# Fitting a nanobody to the helices of FliT

The helical site considered here, on the flagellar protein FliT from Clostridium gasigenes, mixed leucines and isoleucines with lysines, glutamates and glutamines. A binder had to cover the oily side chains while leaving the polar ones access to water or a hydrogen-bonding partner.

The target sequence: MNLREILEKYKSVSLDLIKEIREEANTEELMKKRQQLLNKIVEIDLSKEEKIKIGKEFDILNLEKEVKEVIEEEQRKVKEEIRKITMKKQANRGYGANLNSINFFNTKV

The starting binder, a 115-residue nanobody: QVQLVESGGGLVQAGGSLRLSCAASGFTISRTIMYWYRQAPGKEREWVAAIAVALGLTEYADSVKGRFTISRDNAKNTVYLQMNSLKPEDTAVYYCYVFVGNAYWGQGTQVTVSA

Co-folded model of the target and the binder:
Amino acid sequence: MNLREILEKYKSVSLDLIKEIREEANTEELMKKRQQLLNKIVEIDLSKEEKIKIGKEFDILNLEKEVKEVIEEEQRKVKEEIRKITMKKQANRGYGANLNSINFFNTKV
Amino acid sequence: QVQLVESGGGLVQAGGSLRLSCAASGFTISRTIMYWYRQAPGKEREWVAAIAVALGLTEYADSVKGRFTISRDNAKNTVYLQMNSLKPEDTAVYYCYVFVGNAYWGQGTQVTVSA
Repeated sequence: MNLREILEKYKSVSLDLIKEIREEANTEELMKKRQQLLNKIVEIDLSKEEKIKIGKEFDILNLEKEVKEVIEEEQRKVKEEIRKITMKKQANRGYGANLNSINFFNTKV
Repeated sequence: QVQLVESGGGLVQAGGSLRLSCAASGFTISRTIMYWYRQAPGKEREWVAAIAVALGLTEYADSVKGRFTISRDNAKNTVYLQMNSLKPEDTAVYYCYVFVGNAYWGQGTQVTVSA
């Protein structure tokens, strides 16, 4: 595979990954494919200038920014669910309506 | 286990320079895309620079373009951020970031630029 073919496939797999993350479907296989394609880029025998030119053509760094944003959005959803569970447990220990913020802990009231 | 450890932060006068390091372990940086982010007090974390290591492709936020340079040493598994012509606006905690199966952040290193 030449570098253009690798980056075409990398872009295609990355767009599929974005879709699968949002649909909460199987992402493990797509993440493995992405890493395998990055590993193949390491072995491409082209000049630094050619690699940069072709990498810009496929807009790889903006593609990675989008993947990062989608992963972080999904991670935020999970963290919020954990926070809700934790707050529900604390409320069930008898803290009342707003007791966490008033007399008992001083710093809140 | 994947770890990122930033170092090289400190106090510097405006117009000065600093070089940040991000030492990586648990993966090989040559097969990744590495990032620098920063977060000033009371602000959201913002992207600063990125390098697609295998491609040698770099990009910079407009606010640092021409002043900051991202680079790497694959043998040391380390990414660098050379910061020149520093301004008080560059005062922030600087974070290294990578995605290798999951998102990983370093602990950050403080950069303070005095007027």

Every structure and outcome below was computed from predicted interfaces, and none was measured. Each variant was compared with the parent sequence, the best design up to that point. Residues are numbered sequentially along each chain, without an antibody numbering scheme.

## 1. I33→V

The binder's I33, in CDR1, rested against target E64. With valine there, the variant scored level with the parent sequence and was not kept. V33 still reached E64, although the binder shifted and traded some contacts, including a hydrogen bond from its R31 that moved from target Q35 to N39. Isoleucine's extra carbon seemed dispensable.

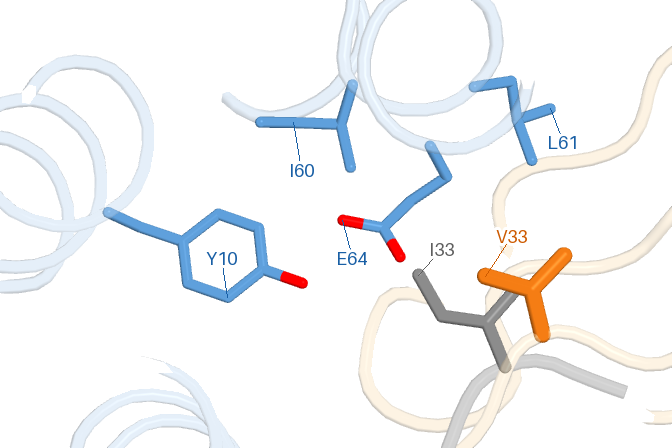
I33→V near target Y10, I60, L61 and E64, with the old side chain in gray, the new one in orange and target residues in blue. The close-ups each come from a single predicted structure, whose polar contacts are dashed; the discussion ignores those that don't recur across predictions.

## 2. L55→F

In CDR2, the binder's L55 nestled against target L3, I41 and K51. Phenylalanine underperformed badly in silico and was discarded. The variant could not be placed reliably on the target, so any explanation is tentative, but a flat, rigid ring may have suited this spot less than a branched chain.

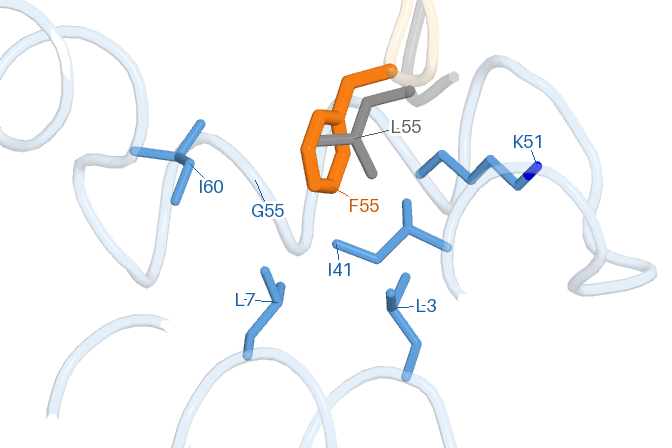
L55→F beside target L3, L7, I41, K51, G55 and I60.

## 3. A54→L

The neighboring binder residue, A54, touched target I41 and V42. Leucine scored far below the parent sequence, so alanine stayed. No dependable binding geometry emerged. Leucine matched the oily chemistry of those neighbors, which suggested that the trouble was space.

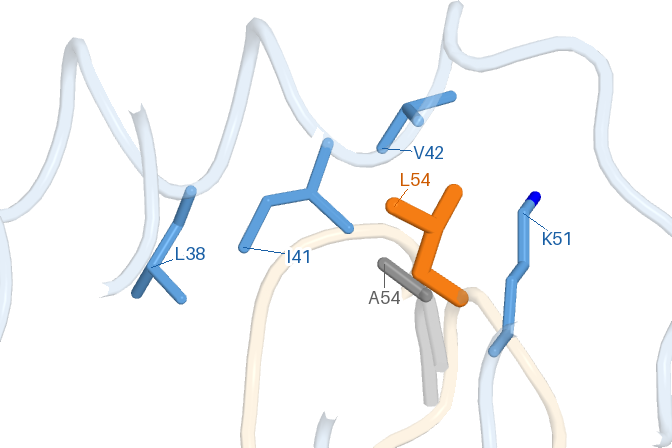
A54→L, laid onto the parent's pose, with target L38, I41, V42 and K51.

## 4. Y97→F

The binder's Y97, in CDR3, lay against target K68. Removing its hydroxyl made no real difference in silico, and tyrosine was retained. F97 met K68 in the same way, consistent with a contact between the ring and the lysine's carbon chain.

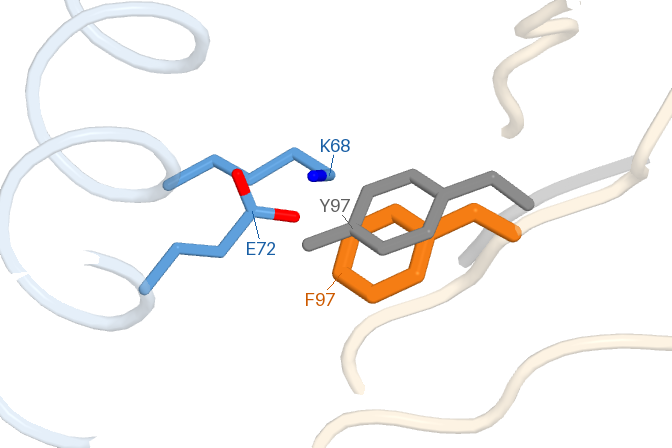
Y97→F with target K68 and E72.

## 5. R31→K

In CDR1, the binder's R31 leaned on target N39 and hydrogen-bonded to Q35 through the backbone. The lysine variant tied with the parent sequence and was set aside. Both interactions survived, and apparently neither needed arginine's guanidinium group.

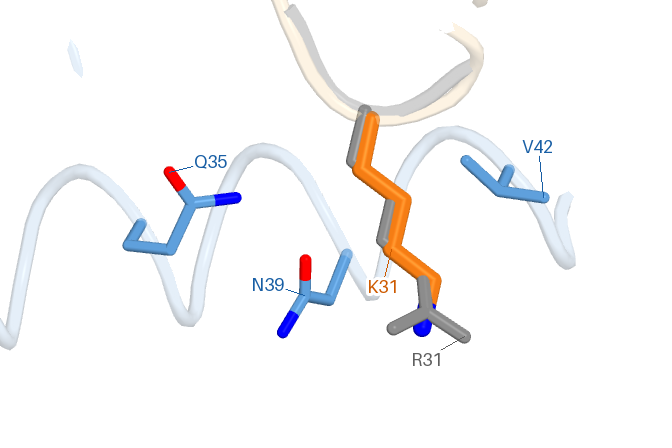
R31→K near target Q35, N39 and V42.

## 6. R31→H

Histidine next replaced the same binder arginine, beside target Q35 and N39. This variant also scored about even, and R31 remained. H31 kept the backbone bond to Q35, hydrogen-bonded to N39 and touched V42, while binder Y35 gained a hydrogen bond to target E64. The additions brought no clear benefit, perhaps because polar groups give up bonds to water to make them.

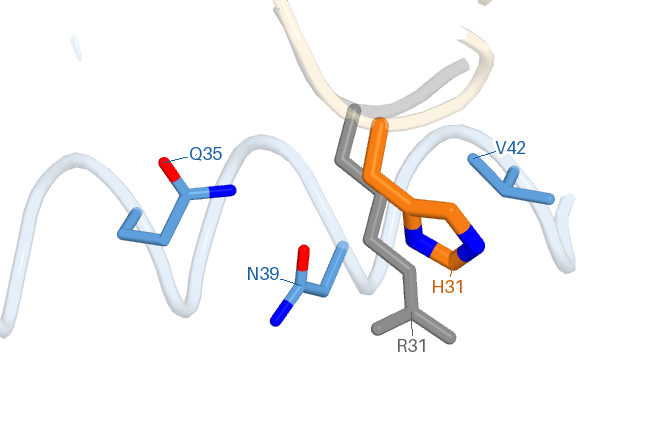
R31→H near target Q35, N39 and V42.

## 7. A54→H

The binder's A54, whose methyl group met target I41 and V42, became histidine. The variant fell far below the parent sequence and was dropped. As with leucine, its placement was uncertain. Two chemically different, larger residues had now given the same result, pointing to limited room at position 54.

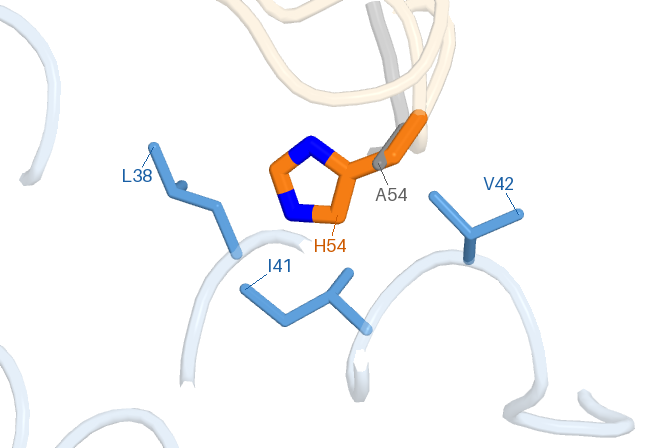
A54→H, overlaid on the parent's pose, with target L38, I41 and V42.

## 8. F99→L

In CDR3, the binder's F99 sat against target M31 and I71. Leucine outperformed it in silico by a wide margin, and this variant became the parent sequence. L99 touched those same residues, so the contacts alone did not explain the gain. A smaller, more flexible side chain may have settled more easily between them.

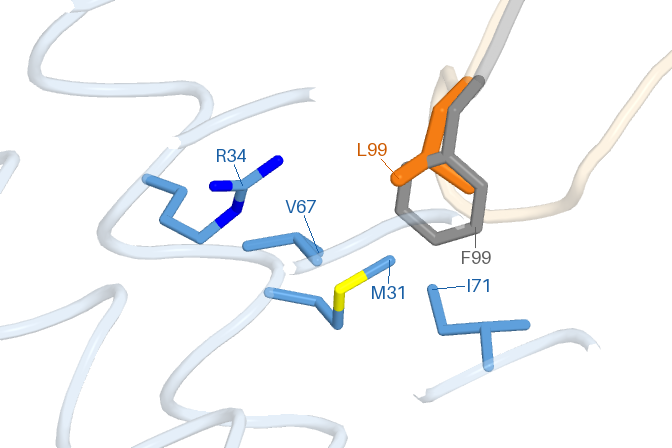
F99→L among target M31, R34, V67 and I71.

## 9. L55→K

Lysine replaced the binder's L55, which in the starting model had contacted target L3, I41 and K51. The variant scored far below the new parent sequence and was not kept. It had no trustworthy position on the target. A positive charge would plausibly be costly among hydrophobic residues and next to another lysine.

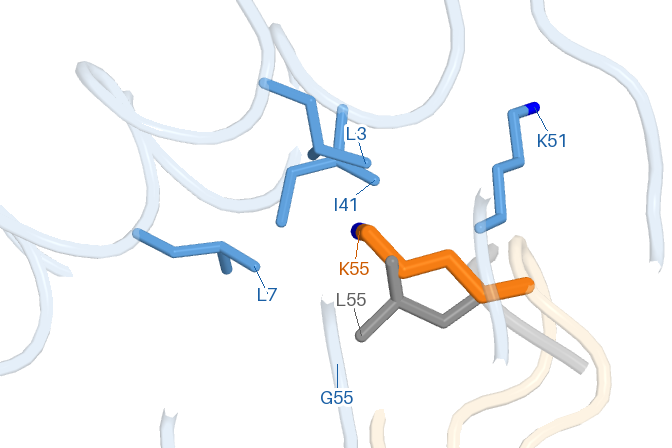
L55→K, superimposed on the parent's pose, with target L3, L7, I41, K51 and G55.

## 10. A52→F

The binder's A52, in CDR2, only grazed target L61. With phenylalanine in its place, the variant scored above the parent sequence and took over from it. The ring reached target Y10, L38, I41, I60 and E64, apparently filling a largely hydrophobic hollow that alanine had left open.

Elsewhere, binder Y35 came against target K68, and binder Y97 hydrogen-bonded to target E72. The binder's E59, L99 and W105 lost touch with target L61, M31 and K68, respectively.

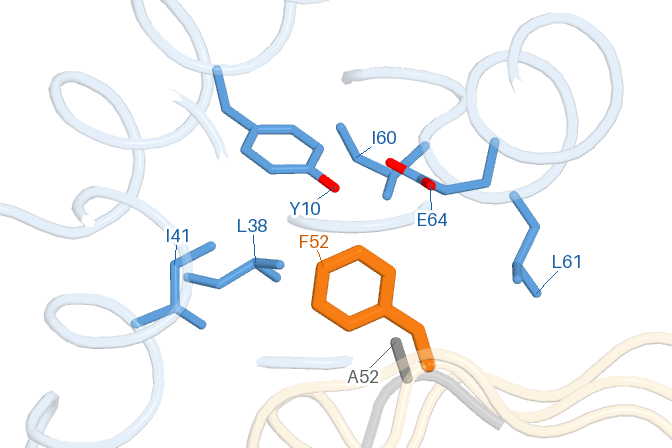
A52→F among target Y10, L38, I41, I60, L61 and E64.

## 11. L55→F

Phenylalanine was tried again at binder position 55, where leucine now rested on target L3 and I41. It once more underperformed heavily in silico, and L55 stayed.

This time the model showed the ring against target L3, L7, I41, K51, G55 and I60, along with a new salt bridge from binder E59 to target K65. However, binder F52 lost target I41, and binder A54 lost both I41 and V42. The bulkier residue may have made its own contacts by prying its neighbors away.

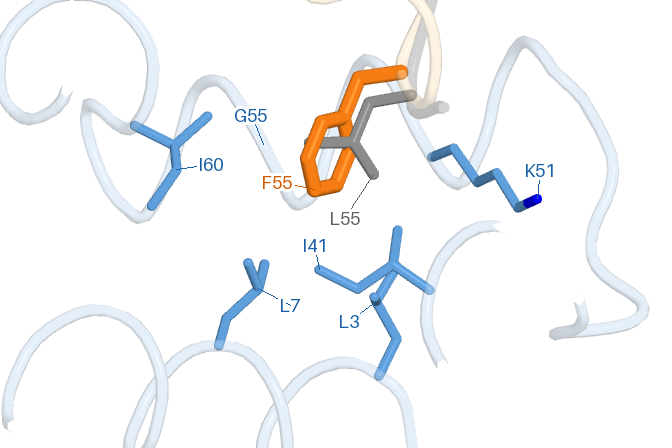
L55→F in the F52 background, with target L3, L7, I41, K51, G55 and I60.

## 12. R31→K

By now the binder's R31 only brushed target Q35, L38, N39 and V42. Lysine again matched the parent sequence in silico and was not adopted. K31 settled against N39, and the position still appeared tolerant of different polar side chains.

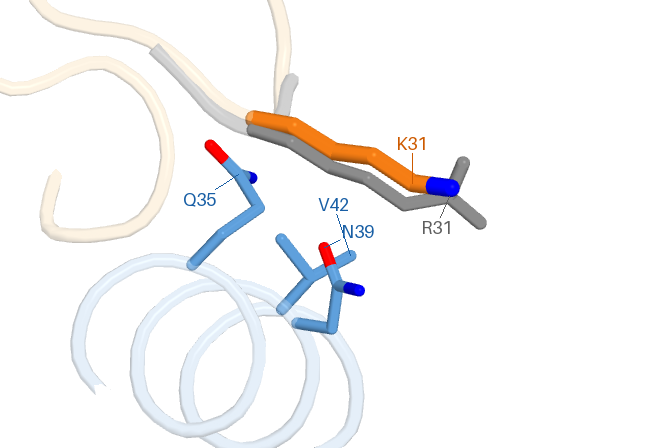
R31→K in the updated parent, near target Q35, N39 and V42.

## 13. G26→S

The binder's G26, in CDR1, had only a glancing contact with V109, the target's last residue. Serine left the predicted outcome essentially unchanged, so glycine remained. S26 made no lasting contact with FliT, suggesting that it lay outside the working interface.

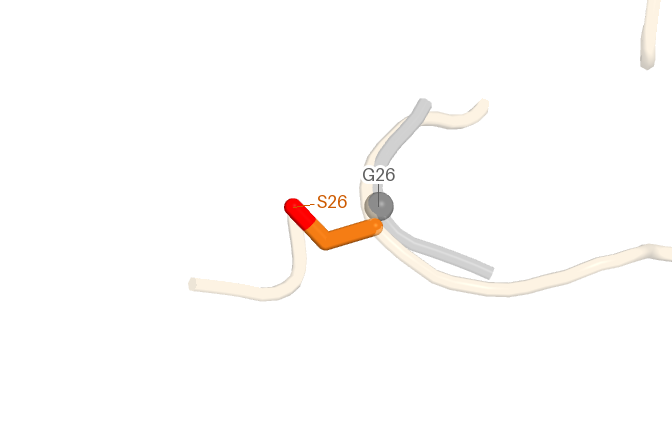
G26→S, with no target residue close enough to be drawn.

## 14. L55→A

The binder's L55, lying against target L3 and I41, was trimmed to alanine. This variant scored far below the parent sequence and was discarded. The prediction could not settle on how it bound. With aromatic, charged and small replacements all faring poorly, the site seemed to need both leucine's shape and its hydrophobicity.

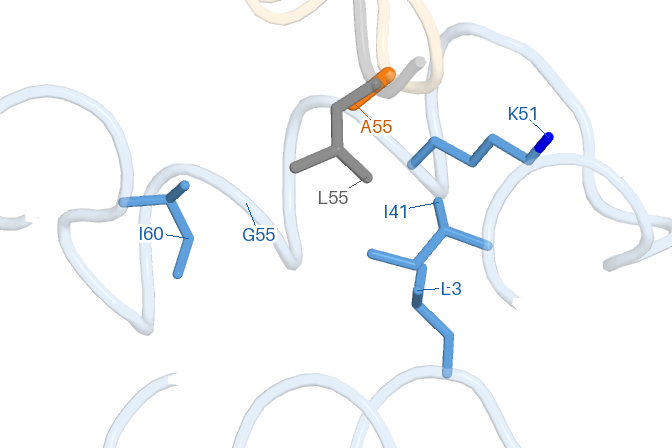
L55→A beside target L3, I41, K51, G55 and I60.

## 15. V100→F

In CDR3, the binder's V100 had no consistent partner on the target. Phenylalanine scored neither clearly above nor below it and was not carried forward. The ring found no stable contact either, so its added hydrophobic surface presumably had nothing to cover.

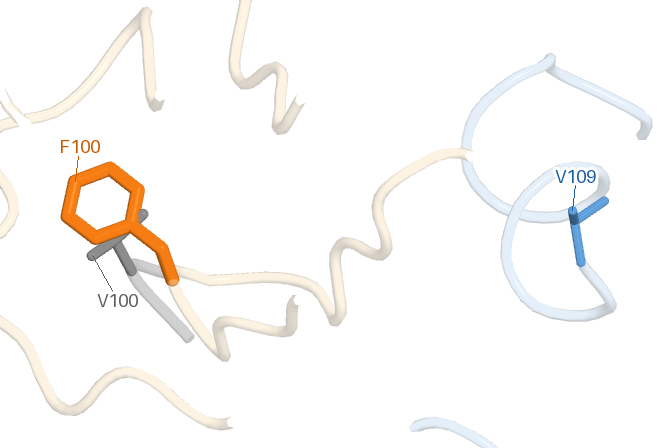
V100→F with target V109.

## 16. A103→P

Farther along CDR3, the binder's A103 skimmed target Q75. The proline variant performed on a par with the parent sequence in silico, and alanine was kept. P103 made fuller contact with Q75, but neither this nor proline's usual stiffening of a loop appeared to matter much.

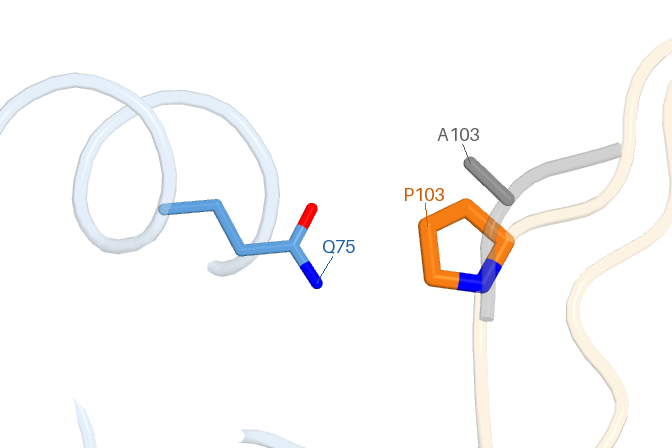
A103→P next to target Q75.

## 17. L57→V

The binder's L57, in CDR2, lay across target G55, K56 and L61. Valine outperformed it in silico, making this variant the parent sequence. V57 kept G55 and L61 but exchanged K56 for the hydrophobic I52 and I60.

Binder L55 also gained target L7 and I60, while binder Y37 and A54 lost packing contacts with target K68 and I41, respectively. The shorter side chain probably let this part of the loop sit more snugly against the target's nonpolar surface.

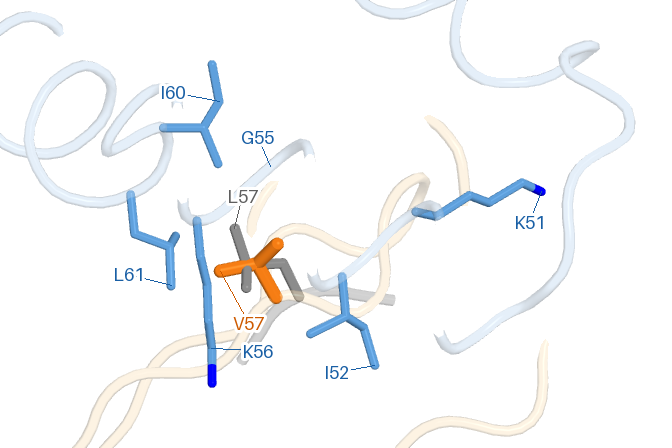
L57→V among target K51, I52, G55, K56, I60 and L61.

## 18. F52→Y

The binder's F52 was now surrounded by target Y10, L38, I60, L61 and E64. Tyrosine scored about the same, so phenylalanine stayed. Y52 preserved all those contacts and added a hydrogen bond to Y10. That bond may only have repaid the cost of taking a hydroxyl out of water, leaving the ring as the useful part.

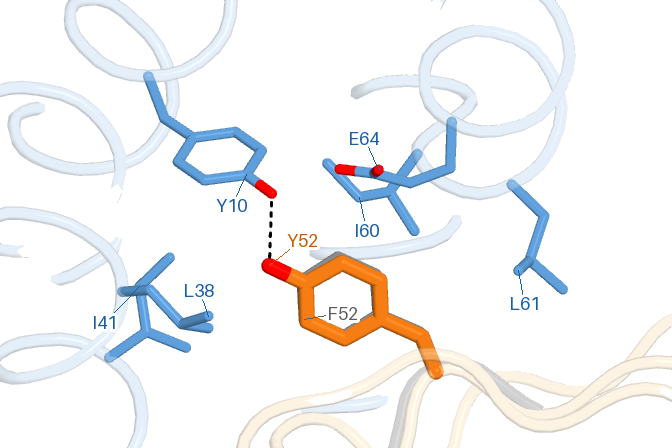
F52→Y among target Y10, L38, I41, I60, L61 and E64.

## 19. Y97→Q

The binder's Y97 rested on target K68 and hydrogen-bonded to E72. Glutamine drew level with the parent sequence in silico and was not adopted. Q97 hydrogen-bonded to both residues, and binder N102 gained a hydrogen bond to target Q75. Together with the earlier phenylalanine result, this suggested that either ring packing or polar bonding could serve here.

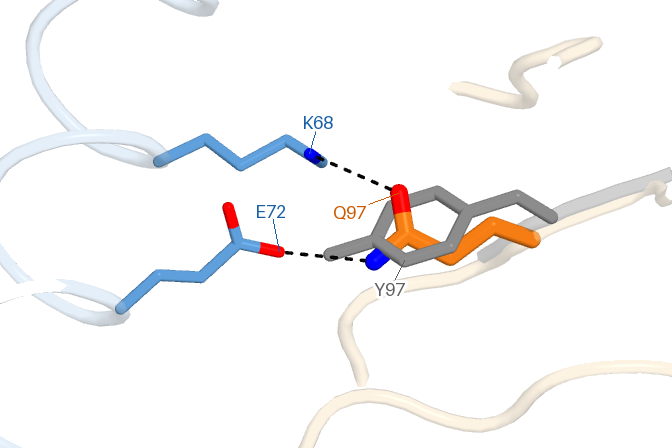
Y97→Q with target K68 and E72.

## What the target wanted

The best design carried A52→F + L57→V + F99→L. It scored far above the starting nanobody, and its interface was predicted with confidence.

Its sequence: QVQLVESGGGLVQAGGSLRLSCAASGFTISRTIMYWYRQAPGKEREWVAAIFVALGVTEYADSVKGRFTISRDNAKNTVYLQMNSLKPEDTAVYYCYVLVGNAYWGQGTQVTVSA

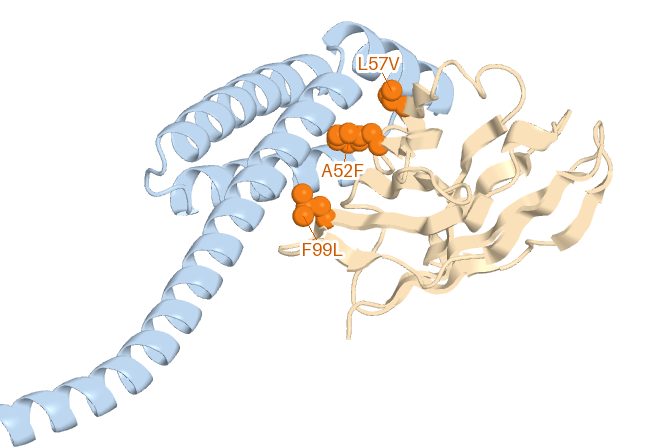
The whole final complex, with the target in pale blue, the binder in pale orange and the side chains that differ from the start as orange spheres.

The predictions favored a closely fitted hydrophobic CDR2 as the center of the interface. Binder position 52 did best with an aromatic ring, phenylalanine or tyrosine, against target Y10, L38, I60, L61 and E64. Position 54 favored a small alanine beside target V42, and position 55 a leucine against target L3, L7, I41 and I60. At position 57, the compact valine was preferred for target I52, G55, I60 and L61. In CDR3, leucine was strongly favored over phenylalanine at position 99, where it ended up against target K68 and I71.

The polar surroundings were more forgiving. Binder positions 31, 33 and 97, facing target N39, E64 and the K68/E72 pair, accepted every substitution tried without improving, as did the peripheral positions 26, 100 and 103. Binder Y35, Y37, A50, E59 and G101 also met the target in the final model but were never varied.

The predictions argued against enlarging position 54 and against a ring, a positive charge or a much smaller residue at position 55. They also gave no clear reward for extra hydrogen bonds. What they favored was a nonpolar side chain of the right size at each hydrophobic spot.